# Designing a minibinder for an SRPBCC domain-containing protein

The surface that the binder covers on this target, an SRPBCC domain-containing protein from Croceibacterium xixiisoli, is a patchwork of loops, strands and short helical segments. It mixes hydrophobic side chains with a few polar and charged ones.

Target sequence: MAPEREIVTSARIAAPPQRVWAVLSDGAAYPQWNPFITRFDGVLAPGRRVTMTLTPRTGQAMEISPQLVRVRPGRELRWRGELILPGVFDGEHYFILAPTDAGGTRLTHGERFSGMLPWLIGVERFRGDFEALNRALARRAENSEASPLPRSIP

Starting minibinder, 84 residues: QVFTEEQVKALLEILERLEDHASPEQKKIIRKALEAVRKFKEESKDASPDERKKLTEALSDRLIAMIFQLSSERNRLRDRRRRR

Co-folded model of the target and the binder:
Amino acid sequence: MAPEREIVTSARIAAPPQRVWAVLSDGAAYPQWNPFITRFDGVLAPGRRVTMTLTPRTGQAMEISPQLVRVRPGRELRWRGELILPGVFDGEHYFILAPTDAGGTRLTHGERFSGMLPWLIGVERFRGDFEALNRALARRAENSEASPLPRSIP
Amino acid sequence: QVFTEEQVKALLEILERLEDHASPEQKKIIRKALEAVRKFKEESKDASPDERKKLTEALSDRLIAMIFQLSSERNRLRDRRRRR
Repeated sequence: MAPEREIVTSARIAAPPQRVWAVLSDGAAYPQWNPFITRFDGVLAPGRRVTMTLTPRTGQAMEISPQLVRVRPGRELRWRGELILPGVFDGEHYFILAPTDAGGTRLTHGERFSGMLPWLIGVERFRGDFEALNRALARRAENSEASPLPRSIP
Repeated sequence: QVFTEEQVKALLEILERLEDHASPEQKKIIRKALEAVRKFKEESKDASPDERKKLTEALSDRLIAMIFQLSSERNRLRDRRRRR
């Protein structure tokens, strides 16, 4: 059995990837919509460390300071944190956006955990938090007040 | 899902190793986790299957909280070193 565990969730969002990205990339607004990541402070650029508050549905709220590893507008937001020491409890969290034929977005939202402790403590409990985030992201992107993209421009 | 005796032993060993390299504030956090694991070990000896499940869930919650507390402290110390 590999030392890694991974949570993978997916959702279809009835909004184009650019609109979903506008929600994901607006860290200051996270307290308004995001039930799991209730604070996101920092510059959204690869290599930069940001400050987040994680508020899981069970357990206590926690502050973390992960490092952004990929910021691809309309495509991918990814960060990584070594929660204790390298190789003990590490996490890499990602959002991947892909367009659908209907003009919407297919979201893949997951986290890869590695190190010795994820095997022992069972990180699957966070799946519900990821799914709640997905629903809230979809609602906000679908109800965005931003102007729609022109339908007739190739 | 419940912790096996081998998993509890591995957890104690990992936490003790972490304590040996920890700052004073981190040691405080790790010692509370060690105490929780030892209490789990003692209380689970005579626990029913339902009670063991509850004890496992409670311990997992405390260990996750400890992990995030240690991560926050480690990042603070790392940031201080890099900015000197």

Every structure and every change in binding described here is a computed prediction, and none has been measured. Each variant is made from the incumbent, the best design so far, and compared with it. Swaps always refer to binder residues.

## The binder's helices and N-terminal loop

I64V+I67L, in helix 3, is predicted to leave binding about the same. The swaps shorten one hydrophobic side chain and move the branch point of another. Neither the starting design nor this variant can be placed reliably on the target, so there are no contacts to compare, and the start remains the incumbent.

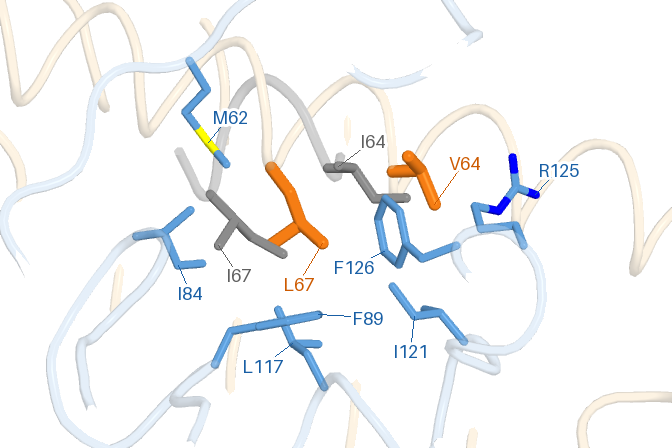
I64V and I67L near target I84, F89, L117 and I121, with old side chains in gray, new ones in orange and target residues in blue. These views use one predicted model apiece and draw its polar contacts as dashes; the text goes by what most predictions agree on, which may be fewer bonds.

F3L+Q7R+L18F is computed to be neutral. It removes an aromatic ring from the N-terminal loop and adds a positive charge and a ring to helix 1. The binder's placement stays uncertain, and the swaps are dropped.

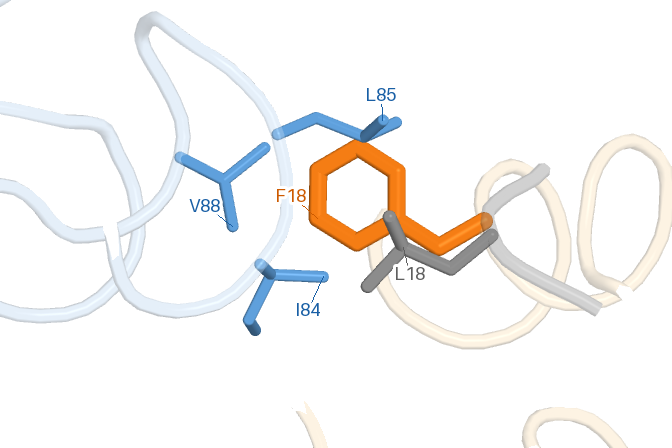
L18F beside target I84, L85 and V88.

With A65G+R74K, predicted binding is again essentially unchanged. Glycine generally makes a helix more flexible, while lysine preserves arginine's charge, but no dependable interface emerges in which to judge either. The incumbent stays.

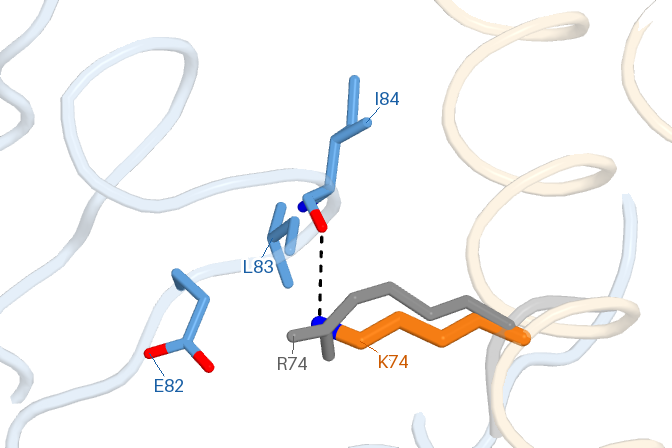
R74K near target E82, L83 and I84, with the old binder superimposed on the new pose.

D79W brings neither a predicted gain nor a loss. Replacing an acid with a large aromatic side chain late in helix 3 leaves the binding mode unresolved, and the swap is not kept.

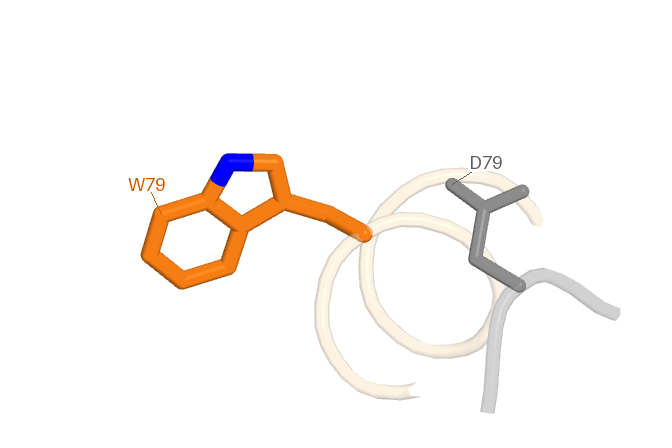
D79W with the old binder superimposed on the new pose and no target residue near enough to draw.

## The target's M116 to I121 segment

R17M+S60Q is predicted to improve binding and becomes the incumbent. The binder, previously without a reliable placement, now has a defined interface: its M17 in helix 1 lies against target M116, and its Q60 in helix 3 against target I121. Methionine plausibly suits a hydrophobic neighbor better than charged arginine does, and glutamine reaches farther than serine. Because the swaps arrive together, neither can be credited alone.

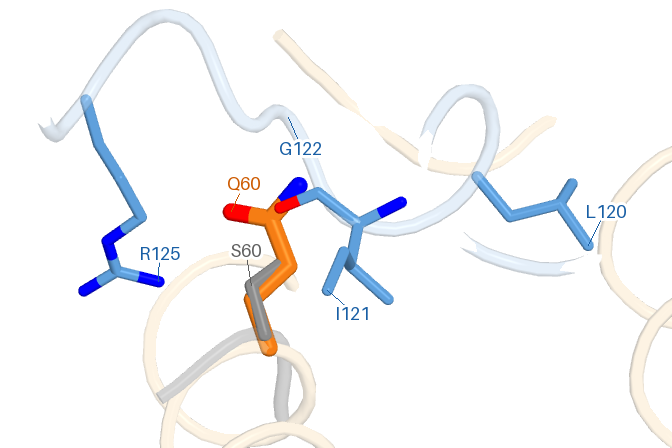
S60Q with target L120, I121, G122 and R125.

E6D+Q7H+A10Y gives a predicted gain, and all three swaps carry forward. Binder position 6 makes no lasting contact with either acid, and H7 rests on target W119 and L120 as Q7 did. The visible difference is at position 10. Alanine had no steady partner there, whereas tyrosine lies against target M116, W119 and L120 and hydrogen bonds to the M116 backbone. A ring that covers hydrophobic surface while offering a polar tip is a likely contributor, though it is not tested separately.

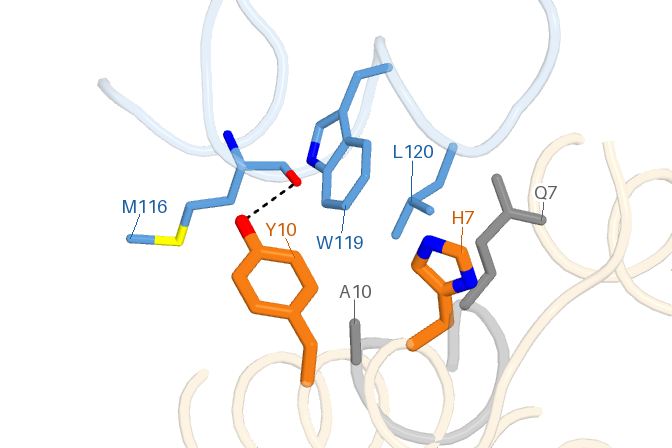
Q7H and A10Y alongside target M116, W119 and L120.

## The target strands around M62 and L83

S72N+L77D+R78A is computed to be favorable and takes over as the incumbent. Binder S72 only grazed target M62, while N72 hydrogen bonds to the backbone of target A61 and E63, a role that suits an amide able to both donate and accept. Position 77 has no steady contact before or after. R78A gives up a salt bridge to target E82 but also removes a positive charge close to target R49. The new hydrogen bonds and the relief of repulsion may together outweigh the lost bridge.

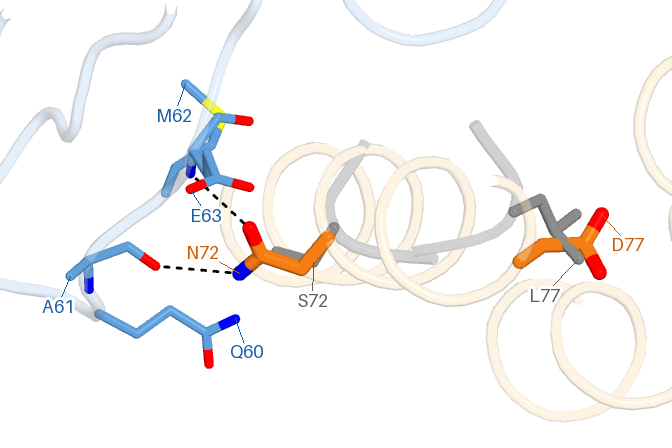
S72N and L77D with target Q60, A61, M62 and E63.

F68M+S71F+N75K is predicted to impair binding severely, so the incumbent stands. There, binder F68 sits among target P56, Q60, M62 and F126, binder S71 meets target M62 and L83, and binder N75 hydrogen bonds to the target E63 backbone. The variant can no longer be placed reliably. Losing the ring at 68, crowding position 71 or losing the amide at 75 could each be responsible.

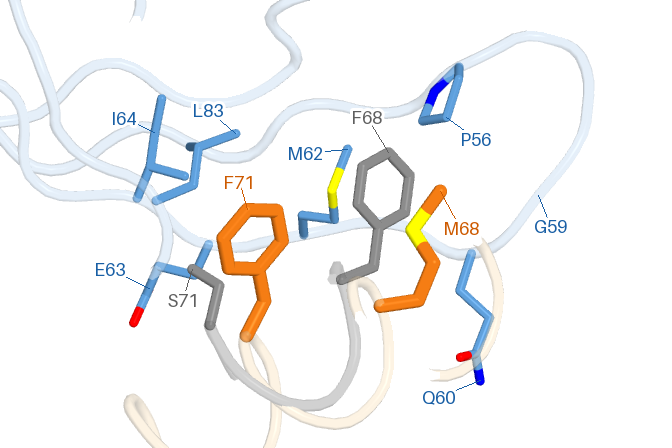
F68M and S71F among target P56, Q60, M62, E63 and L83.

## Helix 3 against target I121 and R125

I64V on its own yields a predicted gain and is kept. Binder I64 touched target I121, R125 and F126. The smaller valine retains I121 and R125 but lets go of F126, and elsewhere binder I14 loses target L117. These contacts do not explain the gain. The same swap made no difference when paired with I67L in the starting design, so its value appears to depend on the surrounding sequence.

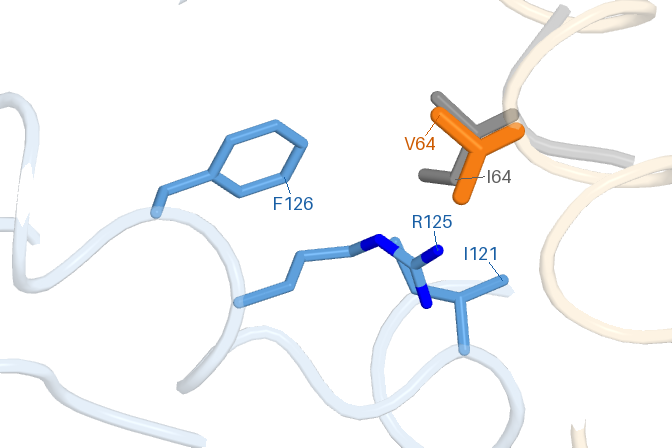
I64V facing target I121, R125 and F126.

For Q60R+M66E, the result is a large predicted loss, and both swaps are discarded. Binder R60 keeps glutamine's hydrogen bond to the target L120 backbone and its contact with I121. Binder M66 only brushed target L117, and E66 has no steady partner. Elsewhere, binder I14, I67 and F68 pick up target L117, I121 and L83 respectively, while binder R74 loses its hydrogen bond to the target E82 backbone. The contacts give no clear cause, although placing new charges beside a hydrophobic patch may be costly.

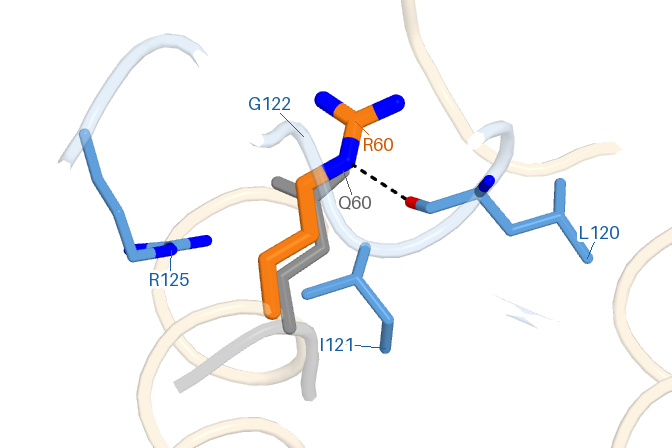
Q60R next to target L120, I121, G122 and R125.

## The target's I84 loop and its neighbors

I14V+L70A+R74L is computed to be strongly unfavorable, leaving the incumbent in place. Binder V14 keeps target M116 and adds L117, and A70 still meets target I84 as leucine did. Binder L74, however, cannot make arginine's hydrogen bond to the target E82 backbone and only skims I84. Binder N72 also loses its bond to target A61, and binder F68 trades target P56 for L83. Less hydrophobic bulk and weaker backbone anchoring may both contribute.

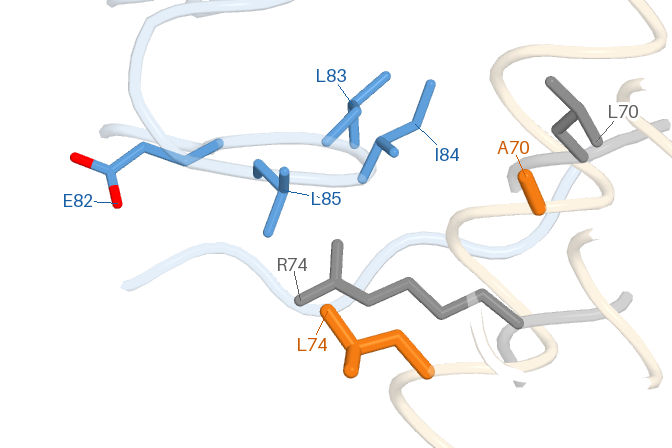
L70A and R74L with target E82, L83, I84 and L85.

I67H+Q69E+L70M produces a steep predicted loss and is set aside. In the incumbent, binder I67 nestles among target L83, I84, F89 and L117, binder L70 leans on target I84, and binder Q69 just reaches target Q60. The variant has no dependable binding mode. A polar histidine in such hydrophobic surroundings is a reasonable suspect, but its effect cannot be separated from the added charge at 69 or the methionine at 70.

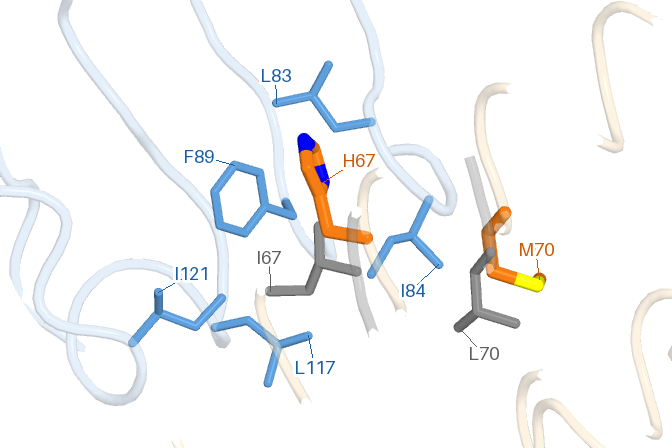
I67H and L70M near target L83, I84, F89 and L117.

F3I+R74V+R80E is predicted to impair binding greatly and is not adopted. Binder F3 rested on target L120 and binder R74 bonded to the target E82 backbone, while neither replacement holds a steady contact. Position 80 has no regular partner with either charge. Elsewhere, binder S71 loses target L83 and binder D79 comes close to the like-charged target E63, although binder L18 and I67 gain target L85 and I121 respectively. Short, branched side chains may lack the reach needed at 3 and 74. Both aliphatic replacements of R74 accompany large predicted losses, but neither is tested alone.

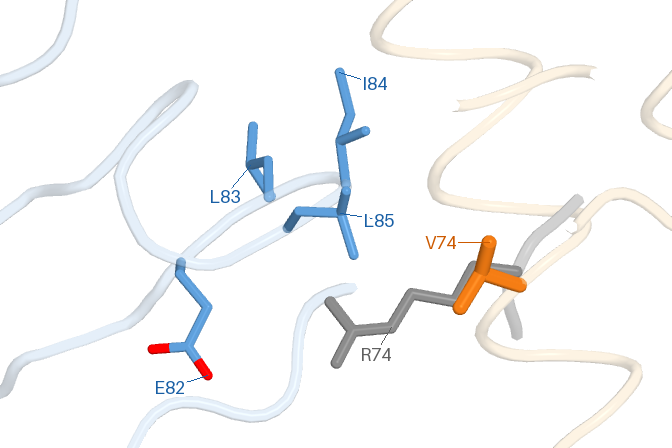
R74V beside target E82, L83, I84 and L85.

Q1V+F3M+L18E is computed to be highly unfavorable, and the incumbent is retained. Before the swaps, binder Q1 lightly touches target W119 and L120, binder F3 lies on target L120, and binder L18 on target V88. Afterward, the binder's position is uncertain. Glutamate is a poor chemical match for a valine neighbor, and the loss of the ring at 3 could also matter.

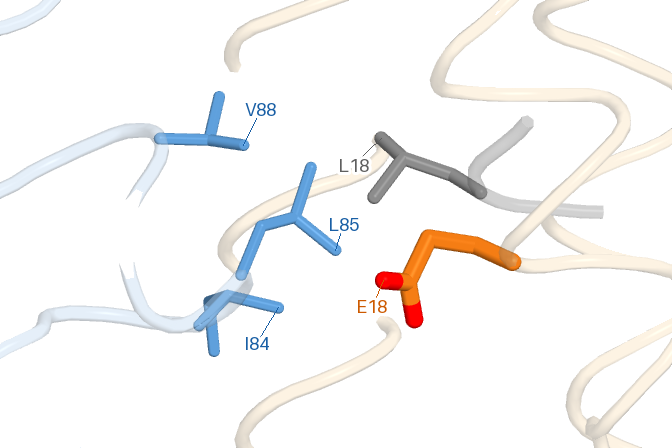
L18E with target I84, L85 and V88.

H21R+S71Q brings a predicted gain and becomes the incumbent. Binder R21 makes a glancing contact with target L85, where histidine had no steady partner. Binder Q71 keeps serine's contacts with target M62 and L83, but the backbone hydrogen bond moves from target L83 to I84. Binder I14 regains target L117, binder I67 loses target L83, and binder R74 gives up its bond to target E82, so that particular bond appears dispensable. The longer amide at 71 may fit this loop better, though R21 could share the credit.

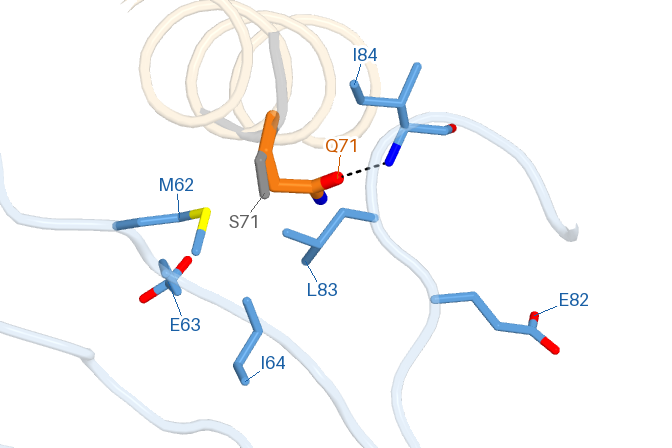
S71Q among target M62, E63, E82, L83 and I84.

I67L leaves predicted binding about where it was, and the incumbent keeps isoleucine. Binder I67 contacts target I84, F89 and L117, whereas leucine retains only F89. The position seems to tolerate a similarly sized hydrophobic side chain of different shape, even with reduced contact.

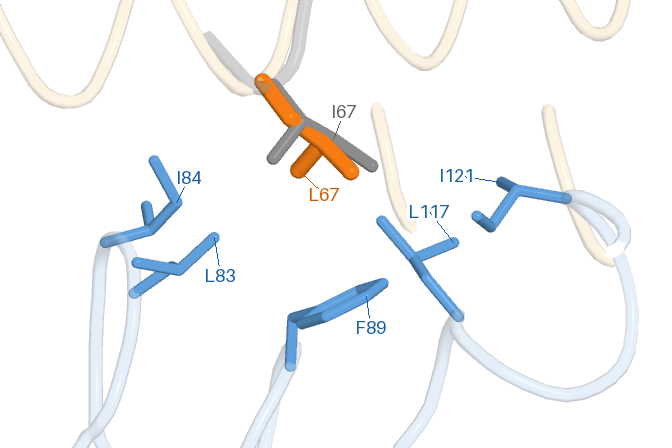
I67L with target L83, I84, F89, L117 and I121.

## The interface as a whole

The best design carries E6D+Q7H+A10Y+R17M+H21R+S60Q+I64V+S71Q+S72N+L77D+R78A. It is predicted to bind far better than the start, and its interface is modelled with confidence.

Final sequence: QVFTEDHVKYLLEILEMLEDRASPEQKKIIRKALEAVRKFKEESKDASPDERKKLTEALQDRLVAMIFQLQNERNRDADRRRRR

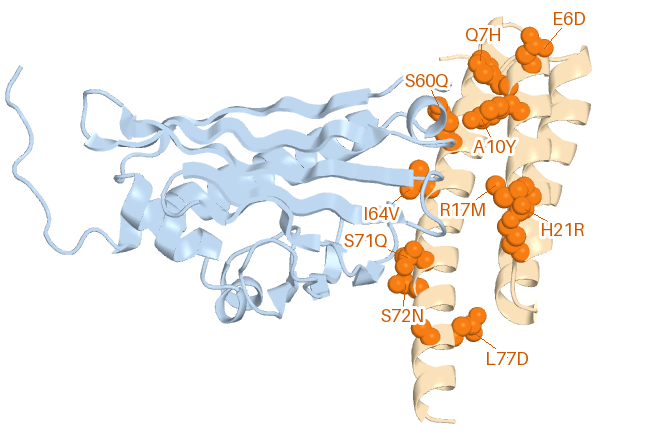
The whole final complex, with the target in pale blue, the binder in pale orange and side chains that differ from the start as orange spheres.

On the binder's N-terminal loop and helix 1, the predictions favor a largely hydrophobic face. Rings at F3, H7 and Y10, together with L11, cover the target's W119 and L120 patch, and Y10 also hydrogen bonds to the target M116 backbone. Nonpolar side chains at binder I14, M17 and L18 extend this face across target M116, L117 and V88.

On helix 3, they favor a hydrophobic center with polar flanks. The center has a small valine at 64 against target I121 and R125, isoleucine or leucine at 67 against target F89, phenylalanine at 68 near target M62 and F126, and leucine at 70 on target I84. On one flank, binder Q60 bonds to the target L120 backbone and binder D61 forms a salt bridge with target R125. On the other, binder Q71 and R74 bond to the target I84 backbone, while binder N72 and N75 engage the backbone around target A61 and E63.

The predictions argue against new charges at binder positions 18, 60 and 66, histidine at 67, a bulky aromatic at 71, aliphatic replacements for R74, and removal of the rings at 3 and 68. Each of these cautions comes from combined swaps, so the overall pattern is firmer than any single assignment. What the predictions favor is nonpolar side chains over the target's hydrophobic patches, bordered by side chains, mostly neutral amides, that can hydrogen bond to its backbone.